Shaping a nanobody against a PIN domain-containing protein

A protein surface rich in lysine and arginine poses a particular chemical problem. These long, flexible side chains are comfortable in water, and a binder that covers them must make up for the water it displaces. The site considered here, on a PIN domain-containing protein from the Terrabacteria group, mixes such residues with acidic and hydrophobic ones across helices and loops.

The target sequence is: MTLVNKPARPAITTKDYELAAEFFNTCRRNGVQGSNTDFLICAVAHRRGYSIYTTDKDFENFRSYIPVVLY

The starting binder, a nanobody (VHH), is: QVQLQESGGGLVQAGGSLRLSCAASGSGVSRAIFDWDRQAPGKQRELVATINSRDVPIYADSVKGRFTISRDNAKNTVYLQMNSLKPEDTAVYYCNAEIESYGGRIETYWGQGTQVTVSS

A model of the two together, with the target as the first chain:
């Protein structure tokens, strides 16, 4: 996470979950699987303008279909 | 203190176009996340489009290629251009804004909605 200047953990909103569901559907249609947690991370990062720091290679696969900004 | 006012709804024939506007006023609106949601009678409210503070849009599958969300920060106004309208797009369309405050809290504000009716 790139949130070093933020409070410990921002609240997750209903809109975050809704966008995560859209991301899941988009990736699934294109043959890319991921966990609900992965897509929630993507949705929160997108909505708040964060970059994702991760060693999980699945996020590279997501980038082809949804807006993911990696470090 | 944040206020959102939708406009631009109306009756249009299938295949037609409408442009919705959401005029925003108040503290923090220039950095807000804006969404357009819609709710048809007897259905759950659904996300139509969202635009983040960096002007990156995302669309629900049902509207991709037909609807465009945009922001004019000089006017604090968000638009939804709706093209190739279908009867199933008939709904009340709501603008909403989410603003991150100090402490990481998200404040959410909703407009009153504008009716869009698409006749076949």
């Amino acid at each position: 996470m790139t949130l070093v200047n933020k409070p410990a953990r921002p609240a997750i909103t209903t809109k975050d979950y809704e966008l995560a569901a859209e991301f899941f559907n988009t990736c699934r249609r294109n043959g890319v699987q991921g966990s609900n947690t992965d897509f929630l991370i993507c949705a929160v990062a997108h909505r708040r303008g964060y970059s994702i720091y991760t060693t999980d290679k699945d996020f590279e696969n997501f980038r082809s279909y949804i807006p993911v900004v990696l470090y | 203190q944040v206020q959102l006012q939708e406009s631009g709804g109306g009756l249009v024939q299938a295949g037609g176009s409408l442009r919705l506007s959401c005029a925003a006023s108040g503290s923090g609106v220039s950095r807000a996340i804006f969404d357009w949601d819609r709710q048809a009678p007897g259905k759950q409210r659904e996300l139509v489009a969202t635009i983040n503070s960096r002007d990156v849009p995302i669309y629900a599958d049902s509207v991709k290629g037909r609807f465009t969300i945009s922001r004019d920060n000089a006017k604090n106004t968000v638009y939804l251009q709706m093209n190739s309208l279908k009867p199933e797009d008939t709904a009340v369309y709501y603008c909403n804004a989410e603003i991150e405050s100090y402490g990481g809290r998200i404040e959410t504000y909703w407009g009153q909605g504008t009716q869009v009716t698409v006749s076949s």

Residues are numbered sequentially along each chain, without an antibody numbering scheme. All structures and binding effects are computed, not measured. Each mutant is made from, and compared with, the best design so far, called the parent.

Following Ile33Ala in CDR1, the complex shows greatly improved predicted binding. Isoleucine packs against target Arg47, and alanine still does. Binder Asn52 gives up its packing on that arginine, but binder Thr50 gains a hydrogen bond to it, and binder Glu98 now lies against target Thr13, though also near the like charge of Asp16. The smaller side chain plausibly leaves Arg47 room to settle among polar partners. This mutant becomes the parent.

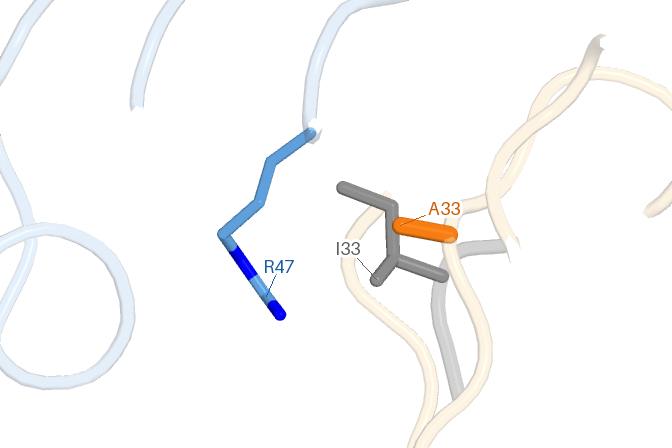
Ile33Ala beside target Arg47, with the old side chain in gray, the new one in orange and target residues in blue. The close-ups each come from a single predicted structure, whose polar contacts are dashed; the text counts only contacts that most of the models share.

For the Glu107Asp variant, in CDR3, predicted binding is essentially unchanged. Neither acid makes a steady contact with the target, so shortening the side chain has little to alter in this parent, which is retained.

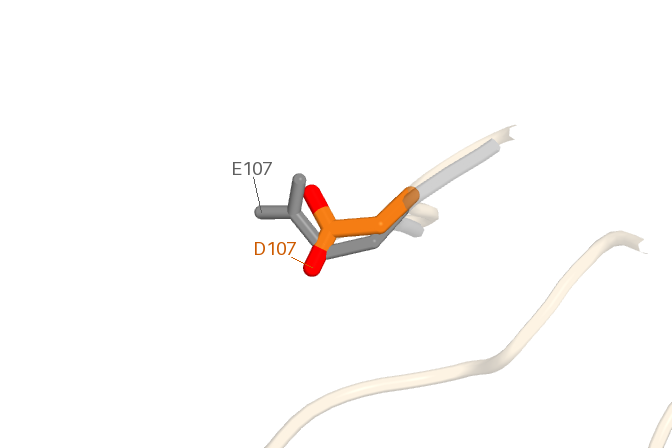
Glu107Asp, with no target residue close enough to be drawn.

Taken alone, Glu107Ser is expected to bind about as tightly as the parent. Serine removes the charge altogether and likewise finds no steady partner, suggesting that the charge contributes little here. The mutation is not kept.

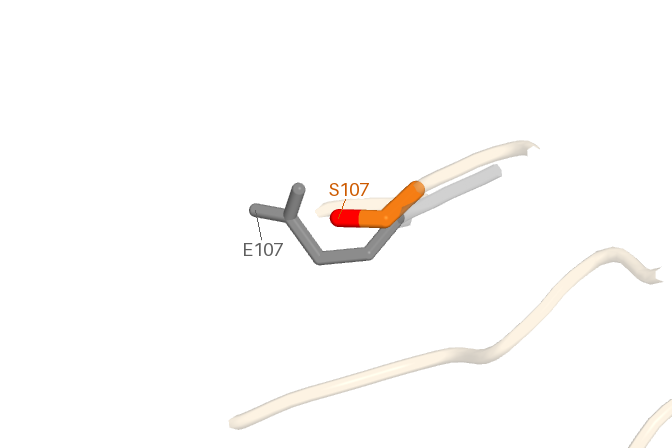
Glu107Ser, with no target residue near enough to appear.

Following Glu100Asp in CDR3, modelled binding stays much the same. Both carboxylates hydrogen-bond to target Tyr50, so this interaction seems to tolerate a side chain one carbon shorter. The parent stands.

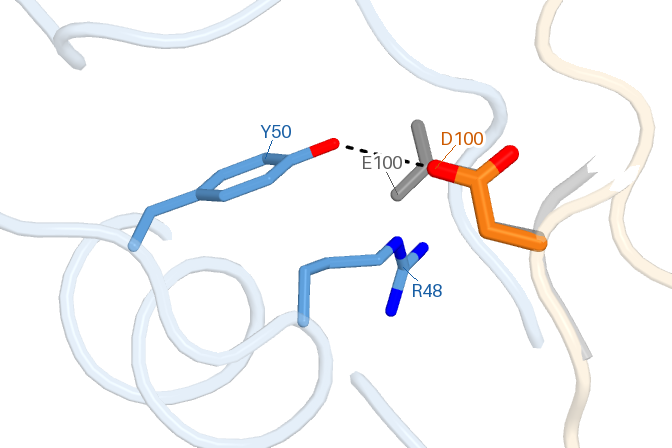
Glu100Asp with target Arg48 and Tyr50.

For the Ser53Thr variant, in CDR2, binding is predicted to deteriorate. Serine only grazes target Arg48 and Gly49, and threonine extends this faint contact to Arg47. The added methyl group may crowd the site, although such light contacts do not clearly explain the loss. Serine stays.

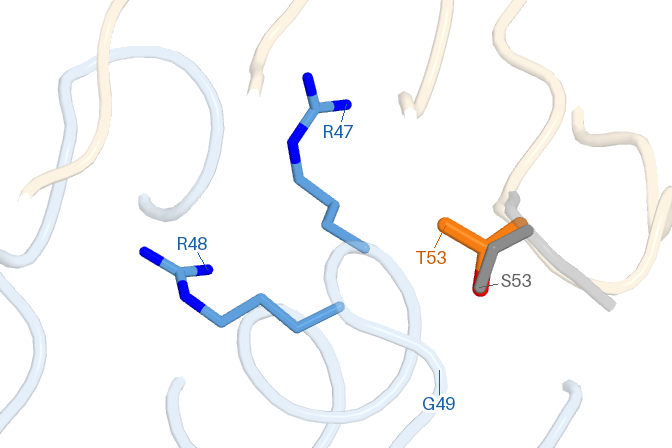
Ser53Thr with target Arg47, Arg48 and Gly49.

Taken together, Val56Glu in CDR2 and Glu98Asp in CDR3 are expected to bind less tightly than the parent. Val56 packs against target His46 and Pro67, whereas glutamate merely brushes His46. Asp98 preserves the salt bridge to target Arg47 and the hydrogen bond to Thr13, but loses the packing that glutamate makes on Thr13 and Lys15. Binder Glu100 also releases target Tyr50, and binder Trp110 leaves Lys15. Either mutation could be responsible, and both are discarded.

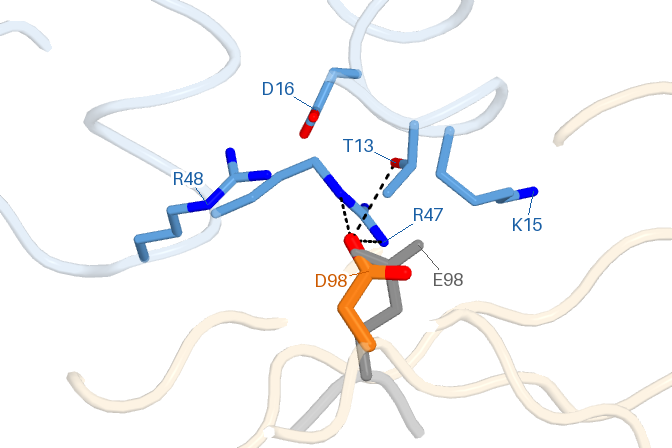
Glu98Asp with target Thr13, Lys15, Asp16, Arg47 and Arg48.

Following Asp35Asn in CDR1 and Arg54His in CDR2, the complex shows severely impaired predicted binding. Asp35 forms salt bridges with target Lys15 and Arg47, while the neutral amide scarcely reaches Lys15. His54 still rests on target Gly49 but lacks the arginine's hydrogen bond to its backbone. Binder Ala33 and Thr50 lose hold of Arg47, and new salt bridges from binder Glu100 to target Lys6 and Arg48 do not compensate. The missing negative charge is a likely cause, though this pair does not isolate it. Neither mutation is kept.

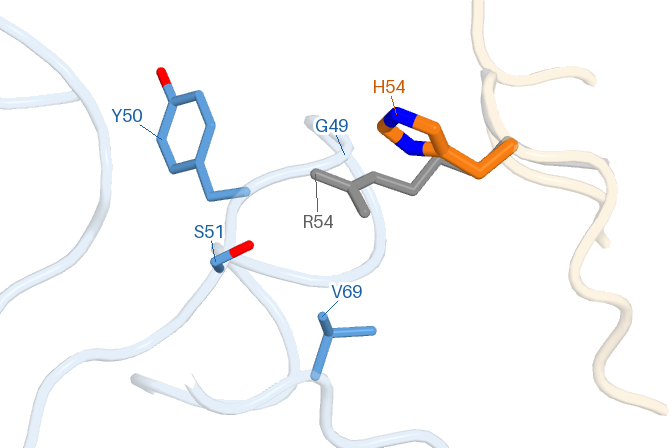
Arg54His with target Gly49, Tyr50, Ser51 and Val69.

For the Glu98Ile variant, predicted binding deteriorates sharply. Glutamate forms a salt bridge with target Arg47, hydrogen-bonds to Thr13 and packs on Thr13 and Lys15. With isoleucine, no reliable bound structure emerges, so its contacts cannot be described. A hydrocarbon can make neither polar interaction, which presumably outweighs any relief of repulsion from target Asp16. Glutamate stays.

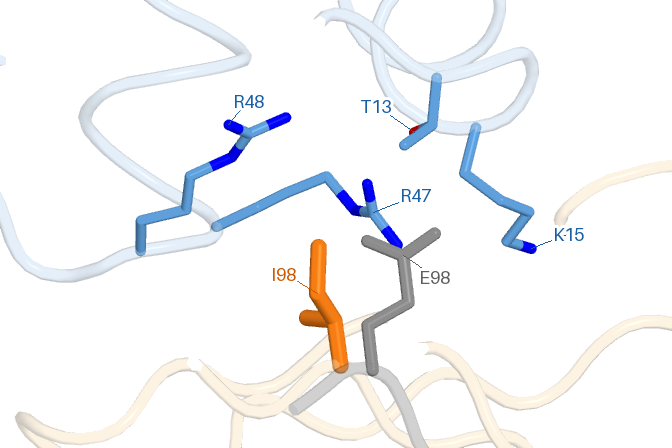
Glu98Ile with target Thr13, Lys15, Arg47 and Arg48.

On its own, Ile58Val in CDR2 is expected to bind more tightly than the parent. Valine covers the same largely hydrophobic patch as isoleucine, formed by target Leu19, Phe23, His46 and Pro67. Nearby, binder Val56 trades packing on His46 for a hydrogen bond from its own backbone, and binder Arg54 stops packing on target Gly49. Removing one carbon may let the loop seat more comfortably while still filling the patch. This mutant becomes the parent.

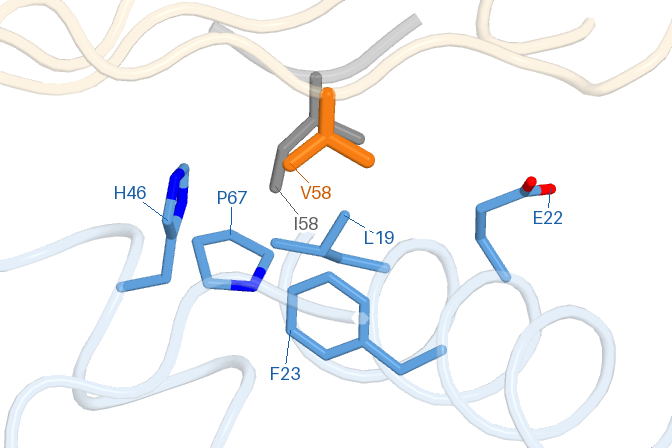
Ile58Val with target Leu19, Glu22, Phe23, His46 and Pro67.

Following Tyr102Gly and Glu107Asp, both in CDR3, the complex shows no appreciable change in computed binding. Neither position engages the target steadily before or after, which may be why even the loss of an aromatic ring goes unnoticed. The parent is retained.

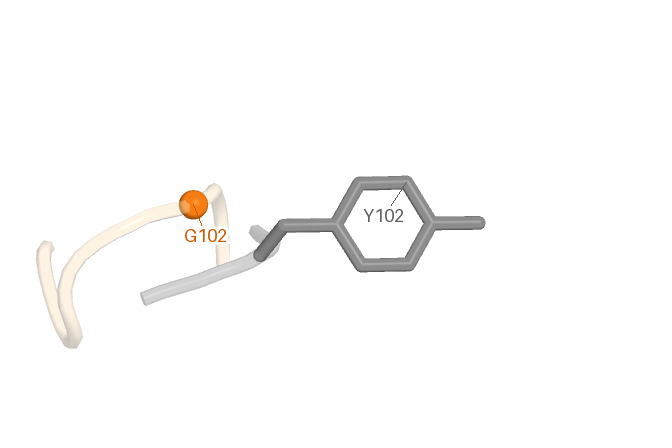
Tyr102Gly, with no target residue within drawing range.

For the Arg54Tyr variant, binding is predicted to persist about unchanged. Arginine hydrogen-bonds to the backbone of target Gly49, while tyrosine packs against that residue instead. Binder Asn52 also loses a hydrogen bond to target His46. Glycine leaves the main chain exposed, and ring packing there may roughly offset the lost bonds. Arginine stays.

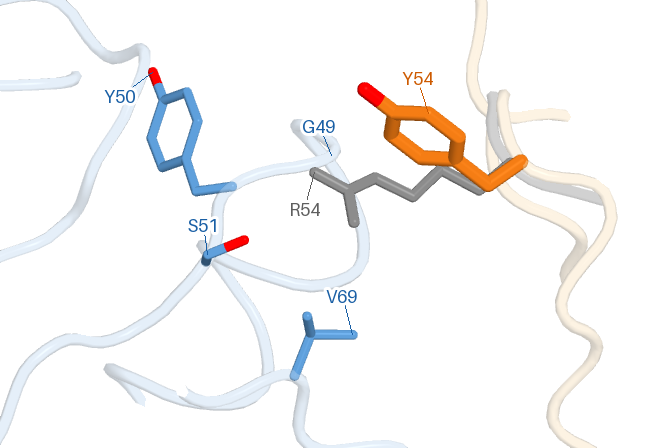
Arg54Tyr with target Gly49, Tyr50, Ser51 and Val69.

By itself, Gly28Ile in CDR1 is expected to bind about as well as the parent. Neither residue makes lasting contact with the target, so the added hydrophobic bulk appears to have nothing to bury against. It is not carried forward.

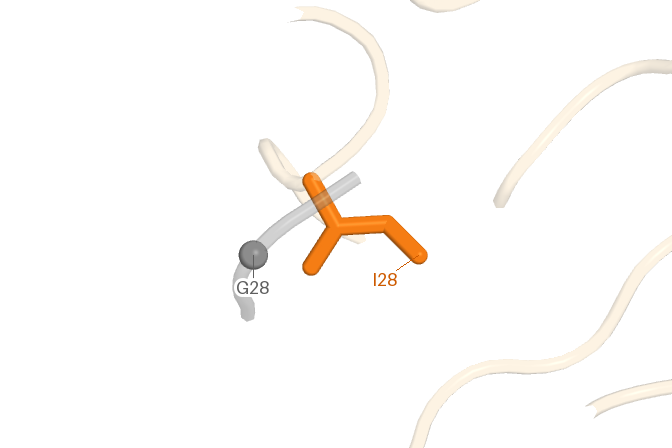
Gly28Ile, with no target residue close enough to be shown.

Following Val56Arg in CDR2 and Arg105Gln in CDR3, modelled binding is impaired. Position 56 keeps its backbone hydrogen bond to target His46 but no longer packs on Pro67. Position 105 has no steady partner as either arginine or glutamine. Loss of the valine is therefore the likelier cause, consistent with the earlier mutant containing Val56Glu, although neither tests position 56 alone. Both mutations are dropped.

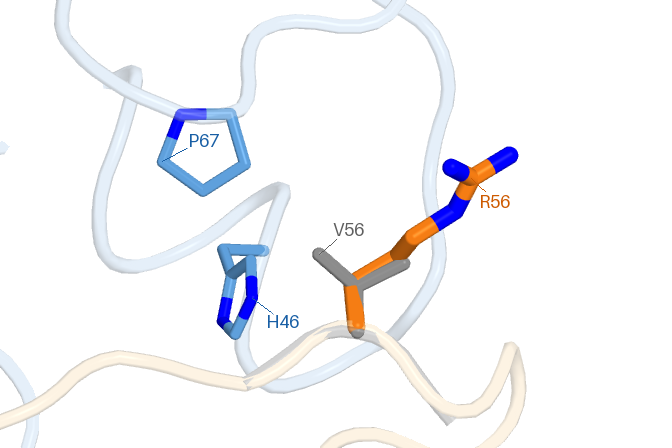
Val56Arg with target His46 and Pro67.

For the variant combining Arg105Leu and Glu107Asp, predicted binding improves. Two CDR3 positions that had no steady contacts now engage a loop near the target's N-terminus: Leu105 packs on Arg9 and Ala11, and Asp107 forms a salt bridge with Arg9. Binder Ser101 also hydrogen-bonds to Arg9, and the backbone of binder Ile106 pairs with that of target Pro10. Replacing a positive charge with a hydrophobic side chain may allow Arg9 to approach. Glu107Asp made no difference in earlier mutants, but Arg105Leu is not tested alone, so the gain belongs to the pair. This mutant becomes the parent.

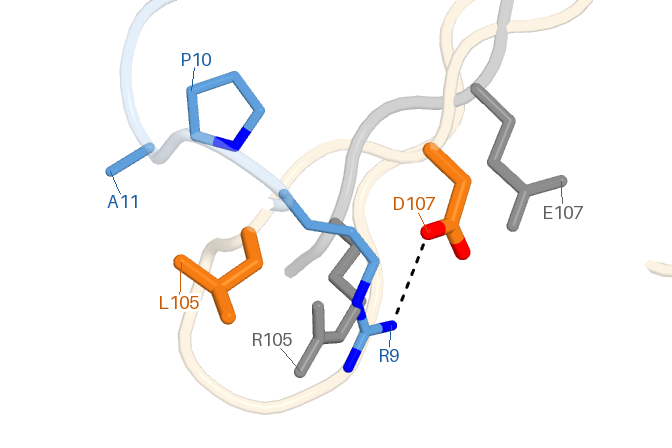
Arg105Leu and Glu107Asp with target Arg9, Pro10 and Ala11.

Taken alone, Val58Ala is expected to bind far less tightly than the parent. Alanine retains contact with target Phe23 but loses Leu19, His46 and Pro67. Binder Leu47 and Thr50 now pack on Leu19, while binder Asn52 loses a hydrogen bond to His46 and CDR3 loosens its grip on target Arg9 and Ala11. A methyl group seems too small to fill a patch that valine fits and isoleucine perhaps overfills. Valine stays.

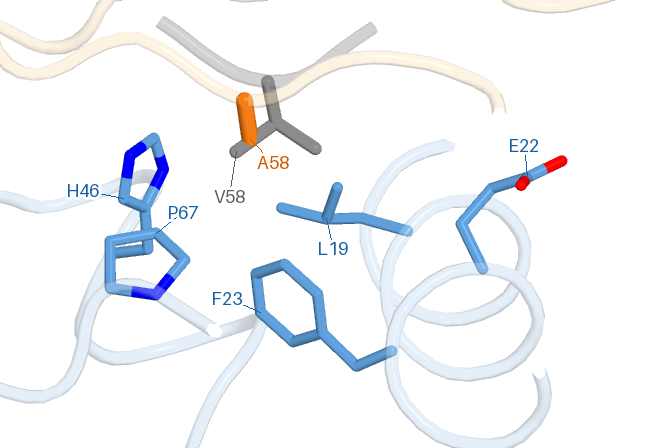
Val58Ala with target Leu19, Glu22, Phe23, His46 and Pro67.

Following Asp35Tyr, the complex shows greatly impaired predicted binding. Tyrosine packs on target Lys15 and hydrogen-bonds to Arg47, but cannot replace the aspartate's salt bridges. Binder Ala33 and Thr50 again lose Arg47, and binder Glu98 loses its hydrogen bond to target Thr13. The same losses accompany the mutant containing Asp35Asn, which suggests that a negative charge at position 35 organizes this part of the interface. Aspartate stays.

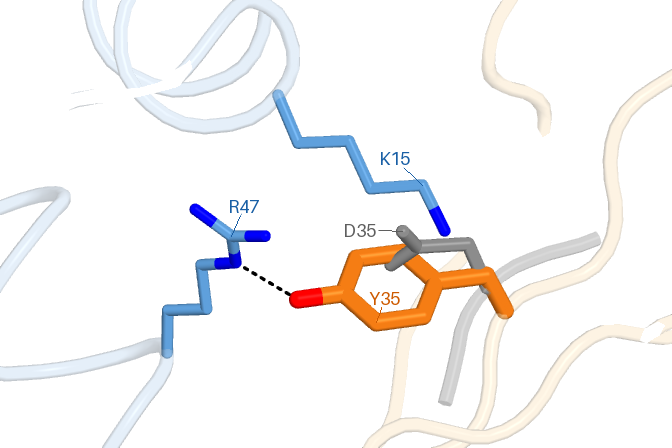
Asp35Tyr with target Lys15 and Arg47.

For Ser53Thr, now made in the current parent, binding is predicted to deteriorate. As before, threonine adds a glancing contact with target Arg47 to those with Arg48 and Gly49. This time binder Val56 loses its backbone hydrogen bond to target His46 and packs on it instead, while binder Arg54 packs on Gly49 again. This reverses the rearrangement seen with Ile58Val and hints that the branched side chain shifts CDR2. Serine is retained.

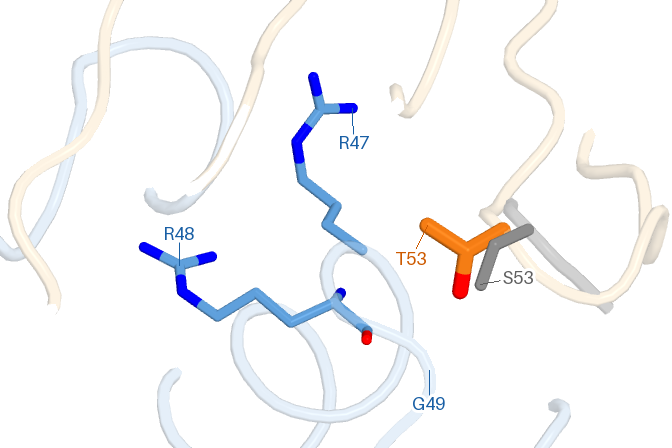
Ser53Thr in the current parent, with target Arg47, Arg48 and Gly49.

On its own, Arg54Asn is expected to bind less tightly than the parent. Asparagine loses the hydrogen bond to the backbone of target Gly49 and hardly contacts that residue. Farther away, binder Ser101 and Leu105 lose their contacts with target Arg9 and Ala11, respectively. Asparagine may be too short to bond as arginine does and too small to pack as tyrosine does. Arginine stays.

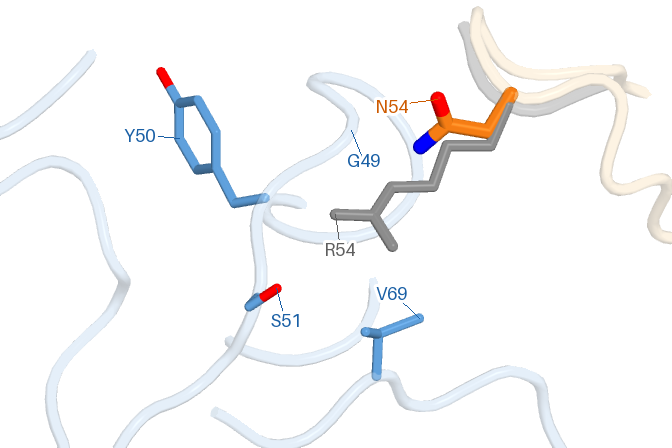
Arg54Asn with target Gly49, Tyr50, Ser51 and Val69.

The best design overall carries Ile33Ala, Ile58Val, Arg105Leu and Glu107Asp. It is predicted to bind far better than the starting nanobody, and its interface is modelled with confidence.

Its sequence is: QVQLQESGGGLVQAGGSLRLSCAASGSGVSRAAFDWDRQAPGKQRELVATINSRDVPVYADSVKGRFTISRDNAKNTVYLQMNSLKPEDTAVYYCNAEIESYGGLIDTYWGQGTQVTVSS

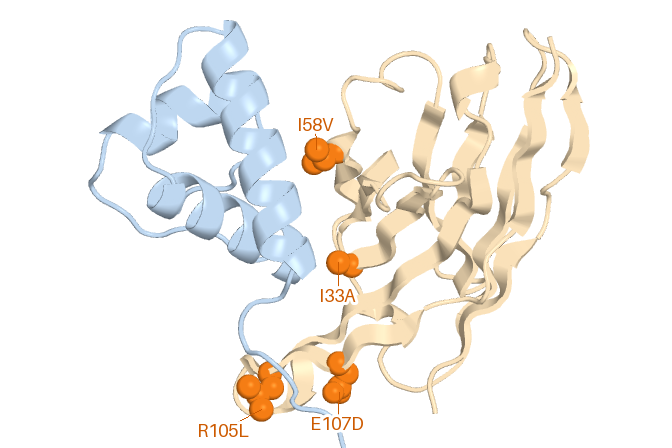
The whole final complex, with the target in pale blue, the binder in pale orange and the side chains that differ from the start as orange spheres.

For this target, the predictions favor an acidic center facing Lys15 and Arg47. Binder Asp35 bridges both, Glu98 pairs with Arg47, and framework Asp37 pairs with Lys15. A small alanine at binder position 33 appears to leave room for Thr50 to bond with Arg47 as well. Beside this center, the target patch of Leu19, Phe23, His46 and Pro67 favors a medium-sized hydrophobic residue, valine, at binder position 58, with Val56 covering Pro67. Binder position 53 does best as serine, and position 54 with a side chain large enough to engage target Gly49, such as arginine or tyrosine. In CDR3, either acid at position 100 serves target Tyr50, and Leu105 together with Asp107 extends the interface to the target's Arg9 loop.

The predictions argue against uncharged replacements at binder positions 35 and 98, threonine at 53, asparagine at 54, alanine at 58 and, less certainly, charged residues at 56. Changes at positions that stay out of contact with the target, such as 28 and 102, offer no predicted gain.